# Side-chain replacements in a minibinder against a Mesorhizobium ferric uptake regulation protein

The starting design was an 87-residue helical minibinder that sat against the ferric uptake regulation protein of Mesorhizobium, mainly through its first two helices. All structures and binding effects described here were computed, not measured.

Target sequence: MLRRSYGQTATVGQIPELTRNQKLVLEVISHARKPVSAYDILDEIRPQGIRSPVQVYRAVKKLIQDGTVHKIESLNAFVLCAGPHAHGRGTAILAICERCGRVTEFCDDIIDRRLAEGARRQSFKISAVSLELSGLCADCLFEANATL

Starting design: SGLSPLERQTAAKTARKMELAVAEGDPDDQLAIATLVALFFSPRQAREFVRHLSGRARRAVLRTLYAQRDSPDGPEYMRLYRIARAA

Here is the predicted structure of the unmutated complex.
Amino acid sequence: MLRRSYGQTATVGQIPELTRNQKLVLEVISHARKPVSAYDILDEIRPQGIRSPVQVYRAVKKLIQDGTVHKIESLNAFVLCAGPHAHGRGTAILAICERCGRVTEFCDDIIDRRLAEGARRQSFKISAVSLELSGLCADCLFEANATL
Amino acid sequence: SGLSPLERQTAAKTARKMELAVAEGDPDDQLAIATLVALFFSPRQAREFVRHLSGRARRAVLRTLYAQRDSPDGPEYMRLYRIARAA
């Protein structure tokens, strides 16, 4: 017994391969130890034939839409997503170290629920959530305390 | 205020990059930086970027953006143009 939904469902669910531009952009982001801006990405890949800032923007936008990359709004910079499992659990929370630039990603279903409940009480329709924390990572906090 | 310390720092650093691009006479770099601001900065952060520009750099930004007015992203470029002109 053959089911047509098998092939049709599989075809609909397939994600296309990354373009050359998307691969180049992803490589720059993945090798960076700190968040990188679109300008930094463009500067790194210009020798490989990408001259237009809009080409970089389109590639980054696609990587964000696919959940591969996060934009850090306060820095206008990009980081790799920590992994597919983090996306399935809720809103990404990005903790940015003000001193070293390290970014830690986590999520919390309770925070998502509280935001939705709070918005409902205000009759506010949420279309997007961006959660960024600014502070010191453990290493930088230790160094700050050690120098006192 | 409407901008965090990180947002202000990012705007100031980006303005310094534009000053260098203008001083070096590098039009490709000027376009890359102007495009970054036009497409990725909020209006408030774009105003902070412009506030840090010298008159020379602001005029270079205006020329760069106006040249892009008919591009597919022309509306975004012209939004930044109006911010930079008003400063």

On binder helix 1, Leu6, Glu7 and Thr10 covered target Ser74, Leu75 and Ile96. Binder Lys17 joined Asp29, Ala32 and Ile33 of helix 2 around target Tyr39. Further along, binder Thr35, Leu36, Leu39 and Phe40 met a largely nonpolar surface of target Ala38, Pro53, Tyr57 and Phe78, while binder Phe41 and Gln45 reached target Asn76.

## Trial 1

Once leucine 6 to aspartate and alanine 32 to glutamate were introduced, the predicted interaction was undermined. Binder position 6 lost its packing on target Leu75 and Ile96, while binder Glu32 left target Tyr39 for Pro53 and a salt bridge with Arg46. The pose shifted, and neither replacement could be blamed alone.

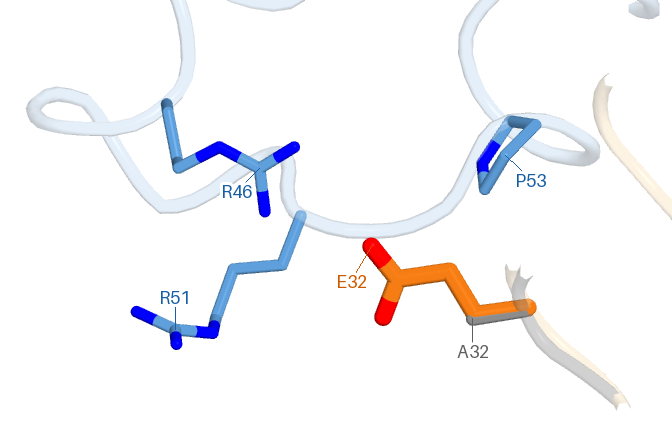
Alanine 32 (gray) to glutamate (orange) near target Arg46, Arg51 and Pro53 (blue), with the old binder laid onto the new pose. Throughout, dashed lines are the polar contacts of just the one model drawn; only those that persist from model to model count as bonds in the text.

## Trial 2

Relative to the running best, leucine 39 to arginine greatly weakened the modelled association. Binder Leu39 had rested against target Tyr57, and the variant could not be placed reliably. A charged group was probably ill suited to this aromatic surface.

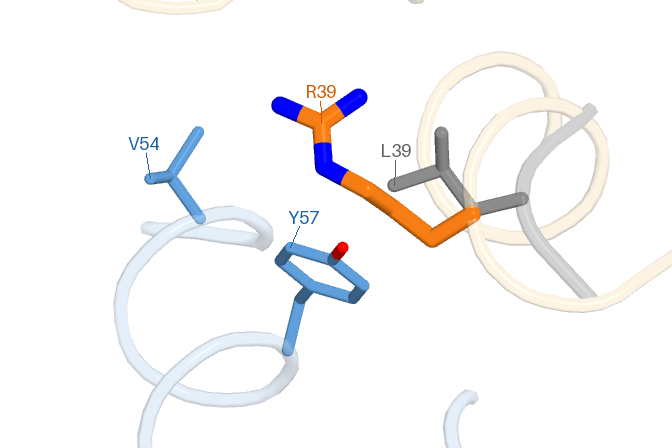
Leucine 39 to arginine, with target Val54 and Tyr57.

## Trial 3

With lysine 17 to tyrosine and alanine 46 to glutamine, predicted binding deteriorated. Binder position 17 still touched target Tyr39, and position 46, on helix 3, made no stable contact in either form. The pose moved, however, and binder Asp29 lost its hydrogen bond to target Tyr39, which may have contributed.

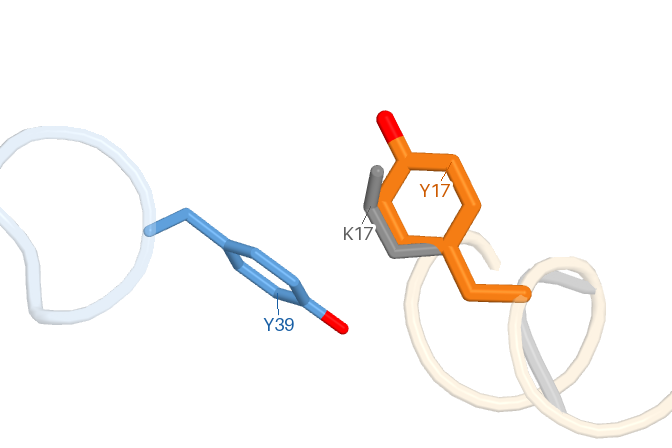
Lysine 17 to tyrosine beside target Tyr39, with the old binder superposed on the new pose.

## Trial 4

The effect of threonine 10 to tryptophan was to weaken the computed interaction. Binder Thr10 had hydrogen-bonded to the backbone of target Ser74 and packed against Leu75. Tryptophan only grazed that leucine, suggesting that its bulk was a poor substitute for a small, well-placed side chain.

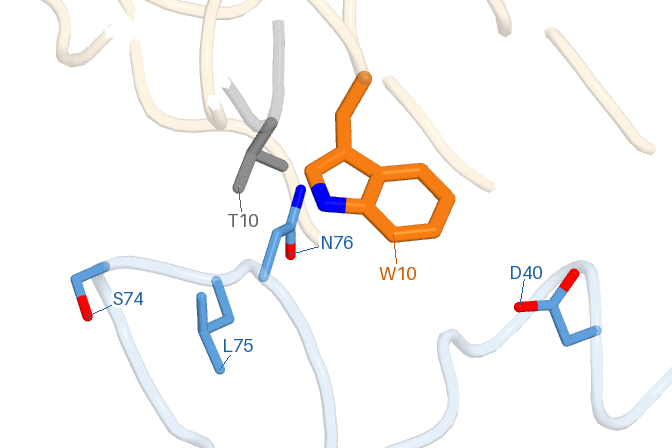
Threonine 10 to tryptophan, with target Ser74, Leu75 and Asn76.

## Trial 5

The computed verdict on lysine 17 to arginine with alanine 32 to serine was neutral. Binder Arg17 stayed on target Tyr39 and added a salt bridge to target Asp40, whereas binder Ser32 gave up that tyrosine for glancing contacts. The effects may have cancelled, or both may have been small.

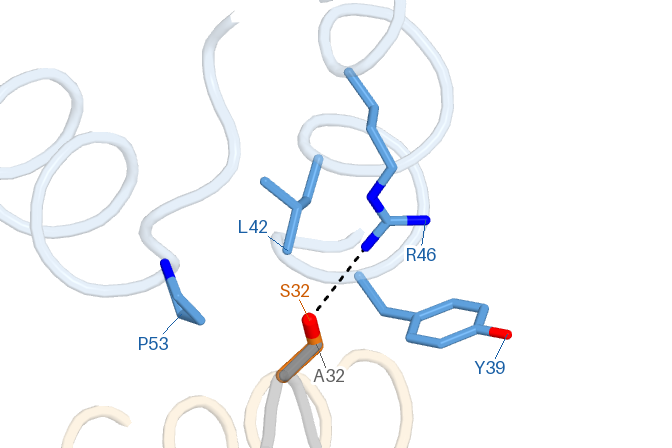
Alanine 32 to serine, with target Tyr39, Leu42, Arg46 and Pro53.

## Trial 6

After aspartate 29 to glutamate and aspartate 73 to alanine, the predicted interaction was preserved. The longer acid at binder position 29 kept the hydrogen bond to target Tyr39 and the salt bridge to Arg46. Binder Asp73, in a loop, had merely brushed target Val54 and apparently contributed little.

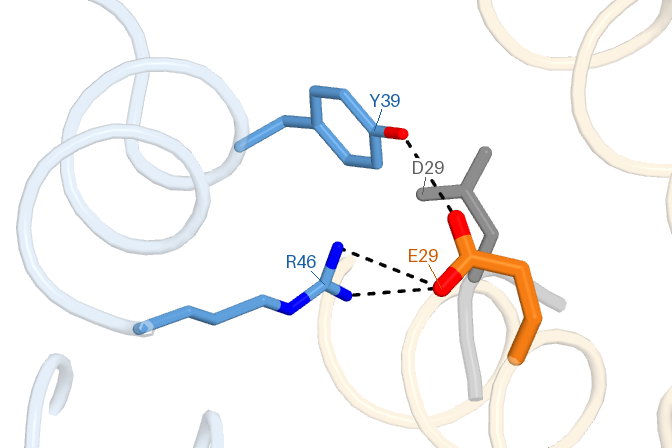
Aspartate 29 to glutamate, with target Tyr39 and Arg46.

## Trial 7

Relative to the running best, still the starting design, proline 5 to arginine strengthened the predicted association. The proline, on binder helix 1, had made no lasting contact. Arginine reached target Glu98 and formed a salt bridge, the likely source of the gain. This replacement was carried forward.

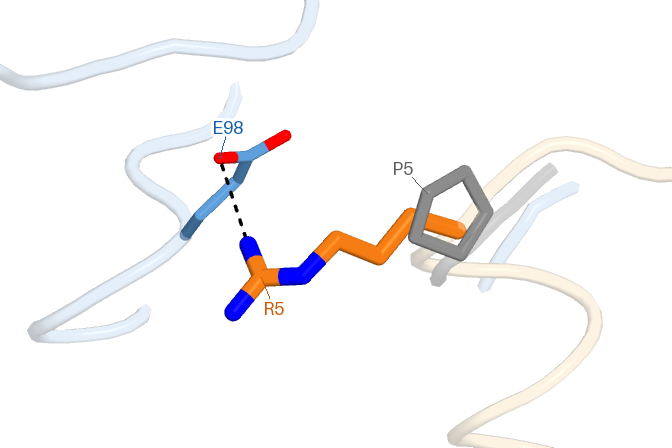
Proline 5 to arginine, with target Glu98.

## Trial 8

With aspartate 29 to phenylalanine, modelled binding deteriorated sharply. Binder Asp29 had hydrogen-bonded to target Tyr39, which a phenyl ring cannot do in the same way. No dependable pose emerged, so this explanation remained an inference.

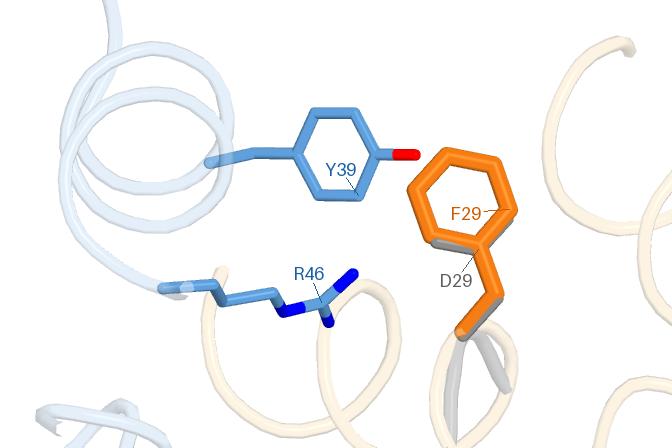
Aspartate 29 to phenylalanine near target Tyr39 and Arg46, with the variant laid onto the earlier pose.

## Trial 9

The joint effect of phenylalanine 40 to aspartate and glutamine 45 to tyrosine was a far weaker predicted interaction. Binder Asp40 gained a salt bridge to target Lys71 but lost Ala38 and Phe78. Binder Tyr45 exchanged a hydrogen bond with target Asn76 for bonds to the Glu73 and Ser74 backbone, and binder Arg5 lost its salt bridge. Charge on a nonpolar patch was a plausible cause, though not an isolated one.

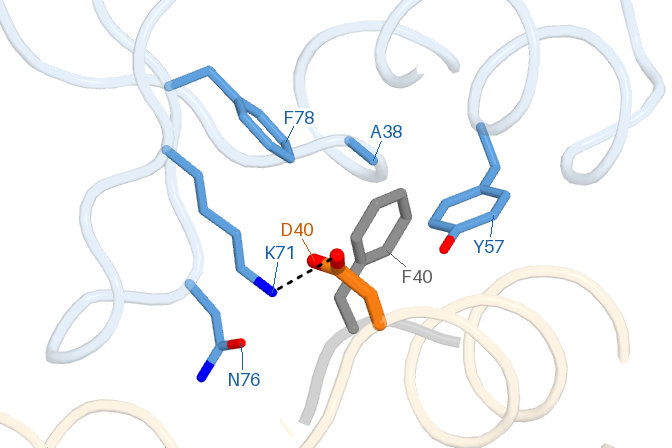
Phenylalanine 40 to aspartate, with target Ala38, Tyr57, Lys71 and Phe78.

## Trial 10

For alanine 32 to valine, the predicted result was neutral. The larger binder side chain kept target Tyr39 and added Leu42 and Pro53. The site seemed to have room for it, but the extra packing brought no evident benefit.

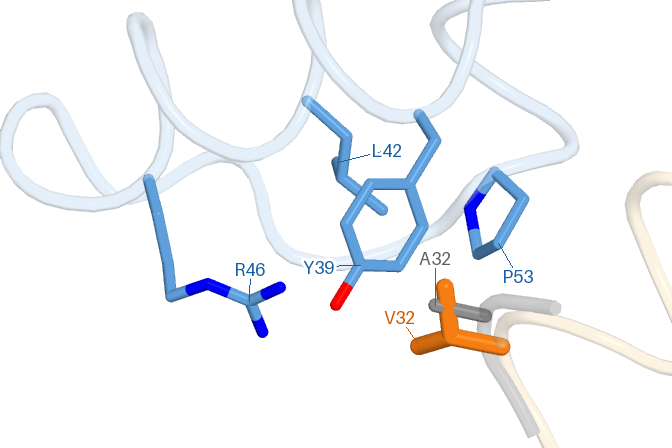
Alanine 32 to valine, with target Tyr39, Leu42 and Pro53.

## Trial 11

Once phenylalanine 41 to glutamine was made, the modelled interaction was strengthened. This binder loop residue lay against target Asn76 before and after. Elsewhere, binder Leu36 gained target Tyr39 and Pro53, and binder Phe40 gained target Val60, although other contacts lapsed. Better seating of helix 2 may have been responsible, and the variant became the running best.

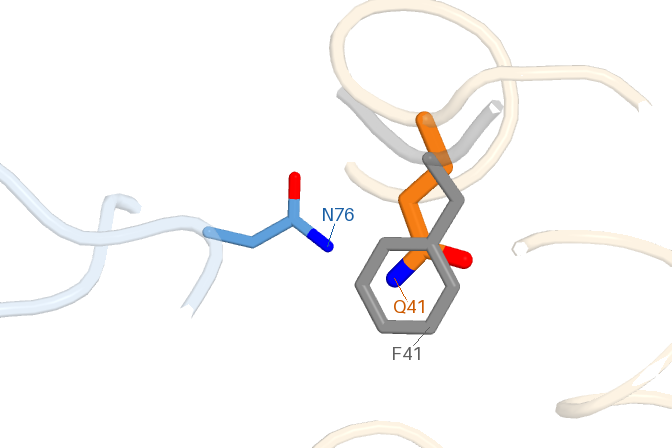
Phenylalanine 41 to glutamine, with target Asn76.

## Trial 12

Compared with the running best, phenylalanine 40 to leucine with glutamine 41 to tryptophan strengthened the predicted association. Binder Leu40 kept target Tyr57, Phe78 and a backbone hydrogen bond to Lys71, but lost Ala38 and Val60. Binder Trp41 stayed on target Asn76, and binder Ala32 gained target Pro53. These contacts did not clearly explain the gain. Both replacements were carried forward.

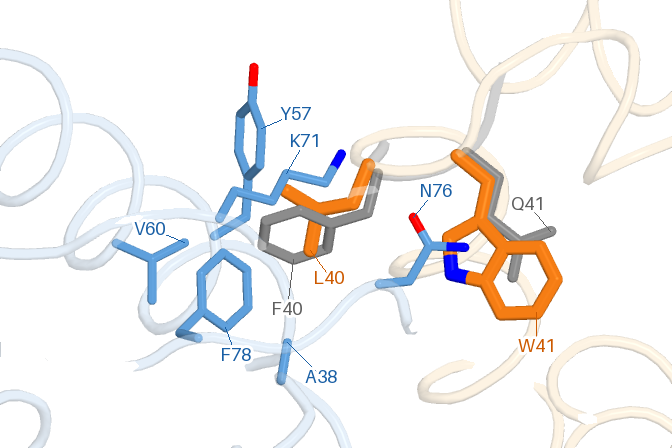
Phenylalanine 40 to leucine and glutamine 41 to tryptophan, with target Tyr57, Lys71, Asn76 and Phe78.

## Trial 13

With leucine 31 to phenylalanine, predicted binding held steady. On binder helix 2, the ring turned a marginal contact with target Pro53 into fuller packing, apparently too peripheral to matter.

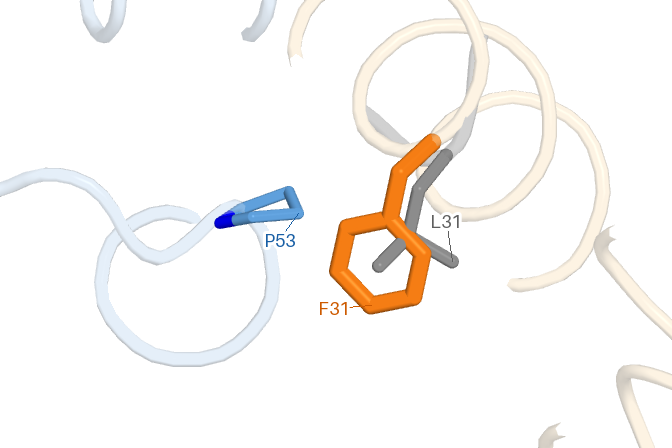
Leucine 31 to phenylalanine, with target Pro53.

## Trial 14

Together, glutamate 7 to aspartate and tryptophan 41 to leucine greatly weakened the computed interaction. Binder Asp7 no longer reached target Ser74, and binder Leu41 only skimmed target Lys71 and Asn76. The pose shifted, and binder Leu6 lost its packing. Either shorter side chain could have loosened the fit.

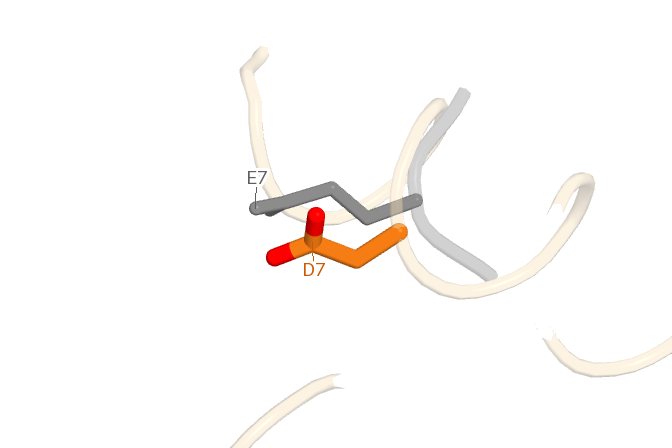
Glutamate 7 to aspartate, with the old binder laid onto the new pose and no target residue near enough to draw.

## Trial 15

The computed verdict on serine 4 to leucine with alanine 32 to glutamate was a large loss. Binder loop position 4 lost a faint contact with target Ser74. Binder Glu32 formed a salt bridge with target Arg46, while binder Asp29 lost its own. The acids may have competed, although glutamate 32 was never tested alone.

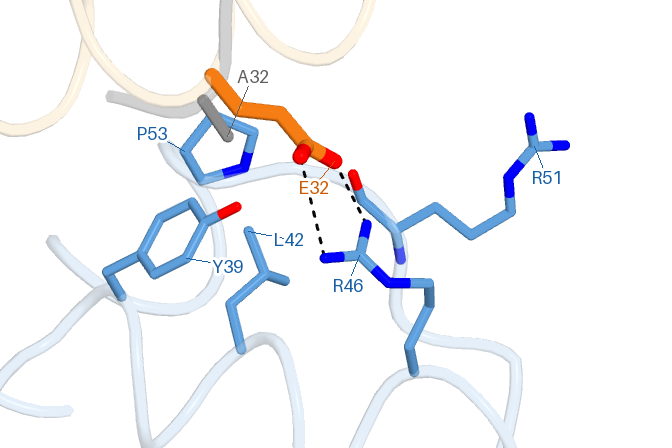
Alanine 32 to glutamate, with target Tyr39, Leu42, Arg46 and Pro53.

## Trial 16

Once threonine 10 to methionine and alanine 32 to valine were made, the predicted interaction was undermined. Binder Met10 remained on target Leu75, and binder Val32 added target Tyr39 and Leu42, but binder Asp29 lost target Arg46. Valine alone had been neutral in an earlier background, which tentatively implicated the methionine.

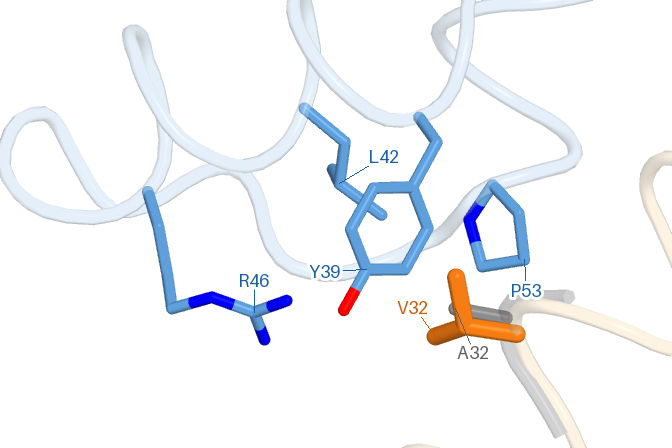
Alanine 32 to valine, with target Tyr39, Leu42, Arg46 and Pro53.

## Trial 17

Relative to the running best, leucine 6 to aspartate left the modelled association about the same. Binder Asp6 kept target Leu75 and traded Ile96 and Glu98 for a possibly compensating hydrogen bond to Ser134. This tolerance pointed to glutamate 32 as the liability in trial 1, though the backgrounds differed.

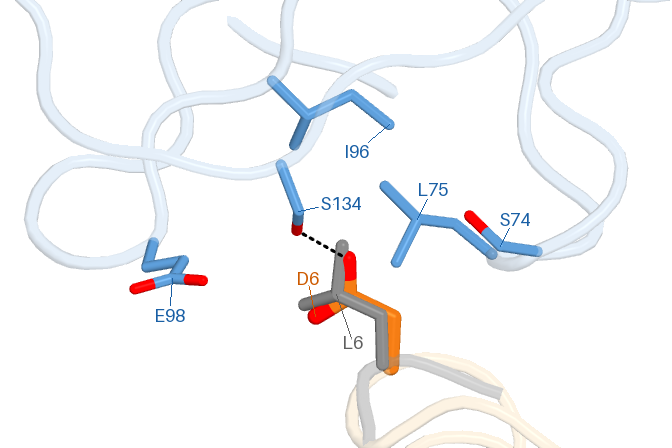
Leucine 6 to aspartate, with target Leu75, Ile96, Glu98 and Ser134.

## Trial 18

With leucine 31 to tyrosine, computed binding held steady. Like phenylalanine, the tyrosine settled on target Pro53, which the leucine had scarcely reached, again suggesting that this contact mattered little.

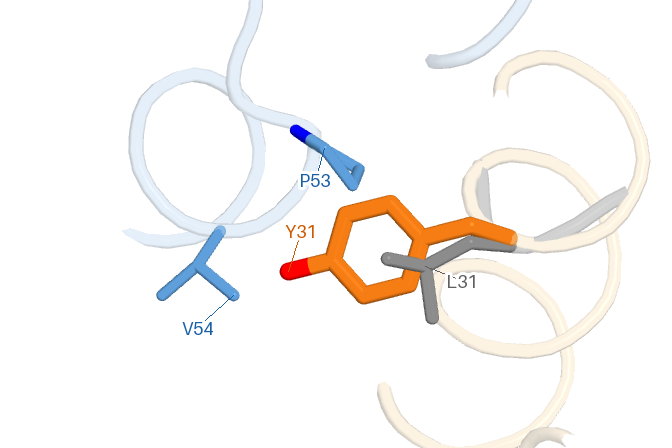
Leucine 31 to tyrosine, with target Pro53 and Val54.

## Trial 19

The replacement of aspartate 28 to tryptophan left the predicted interaction essentially unchanged. On binder helix 2, the aspartate had grazed target Arg46, whereas the indole lay against both Arg46 and Arg51. Binder Gln45 lost its hydrogen bond to target Asn76, perhaps offsetting any benefit.

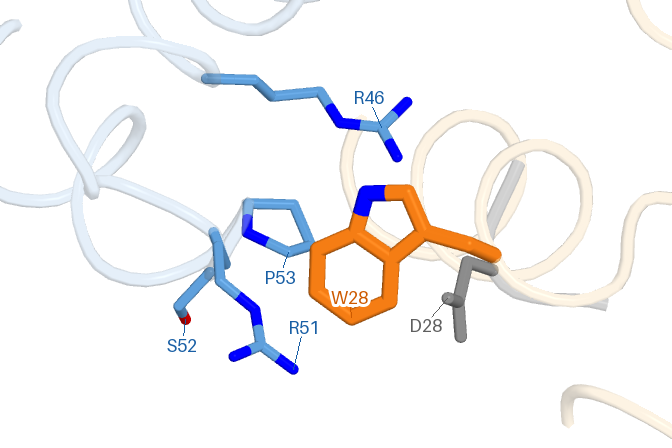
Aspartate 28 to tryptophan, with target Arg46 and Arg51.

## The final design and the target's preferences

The best design came from trial 12 and was predicted to bind far better than the start. It carried proline 5 to arginine, phenylalanine 40 to leucine and, by way of glutamine, phenylalanine 41 to tryptophan.

Final design: SGLSRLERQTAAKTARKMELAVAEGDPDDQLAIATLVALLWSPRQAREFVRHLSGRARRAVLRTLYAQRDSPDGPEYMRLYRIARAA

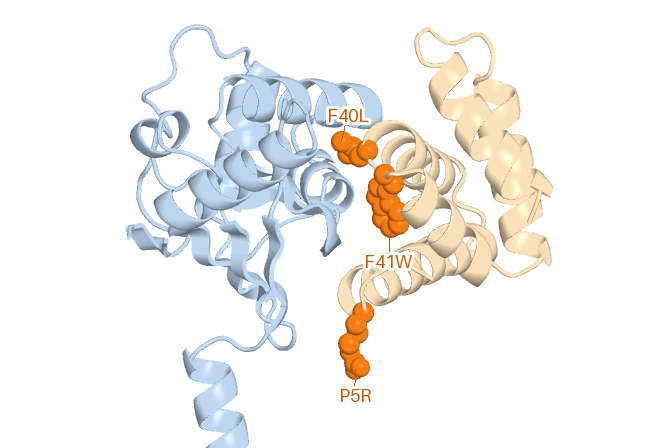
The final complex, with the target pale blue, the binder pale orange and side chains that differ from the start as orange spheres.

The predictions favored a nonpolar face on binder helix 2, with Leu36, Leu39 and Leu40 covering target Ala38, Tyr39, Pro53, Tyr57 and Phe78. They also favored an acid of either length at binder position 29, facing target Tyr39 and Arg46, and a small residue at position 32. Around target Ser74 to Asn76, the preferred binder residues were Glu7, Thr10, Gln45 and, in combination with Leu40, Trp41. Binder Arg5 helped when introduced, although its salt bridge was not among the final design's steady contacts.

Binder positions 6, 28 and 31 tolerated the replacements tried singly, without predicted gain. The predictions argued against arginine at binder position 39, phenylalanine at 29 and tryptophan at 10. Less certainly, because they came in pairs, they also disfavored aspartate at 40, glutamate at 32, methionine at 10 and shortening positions 7 and 41 together.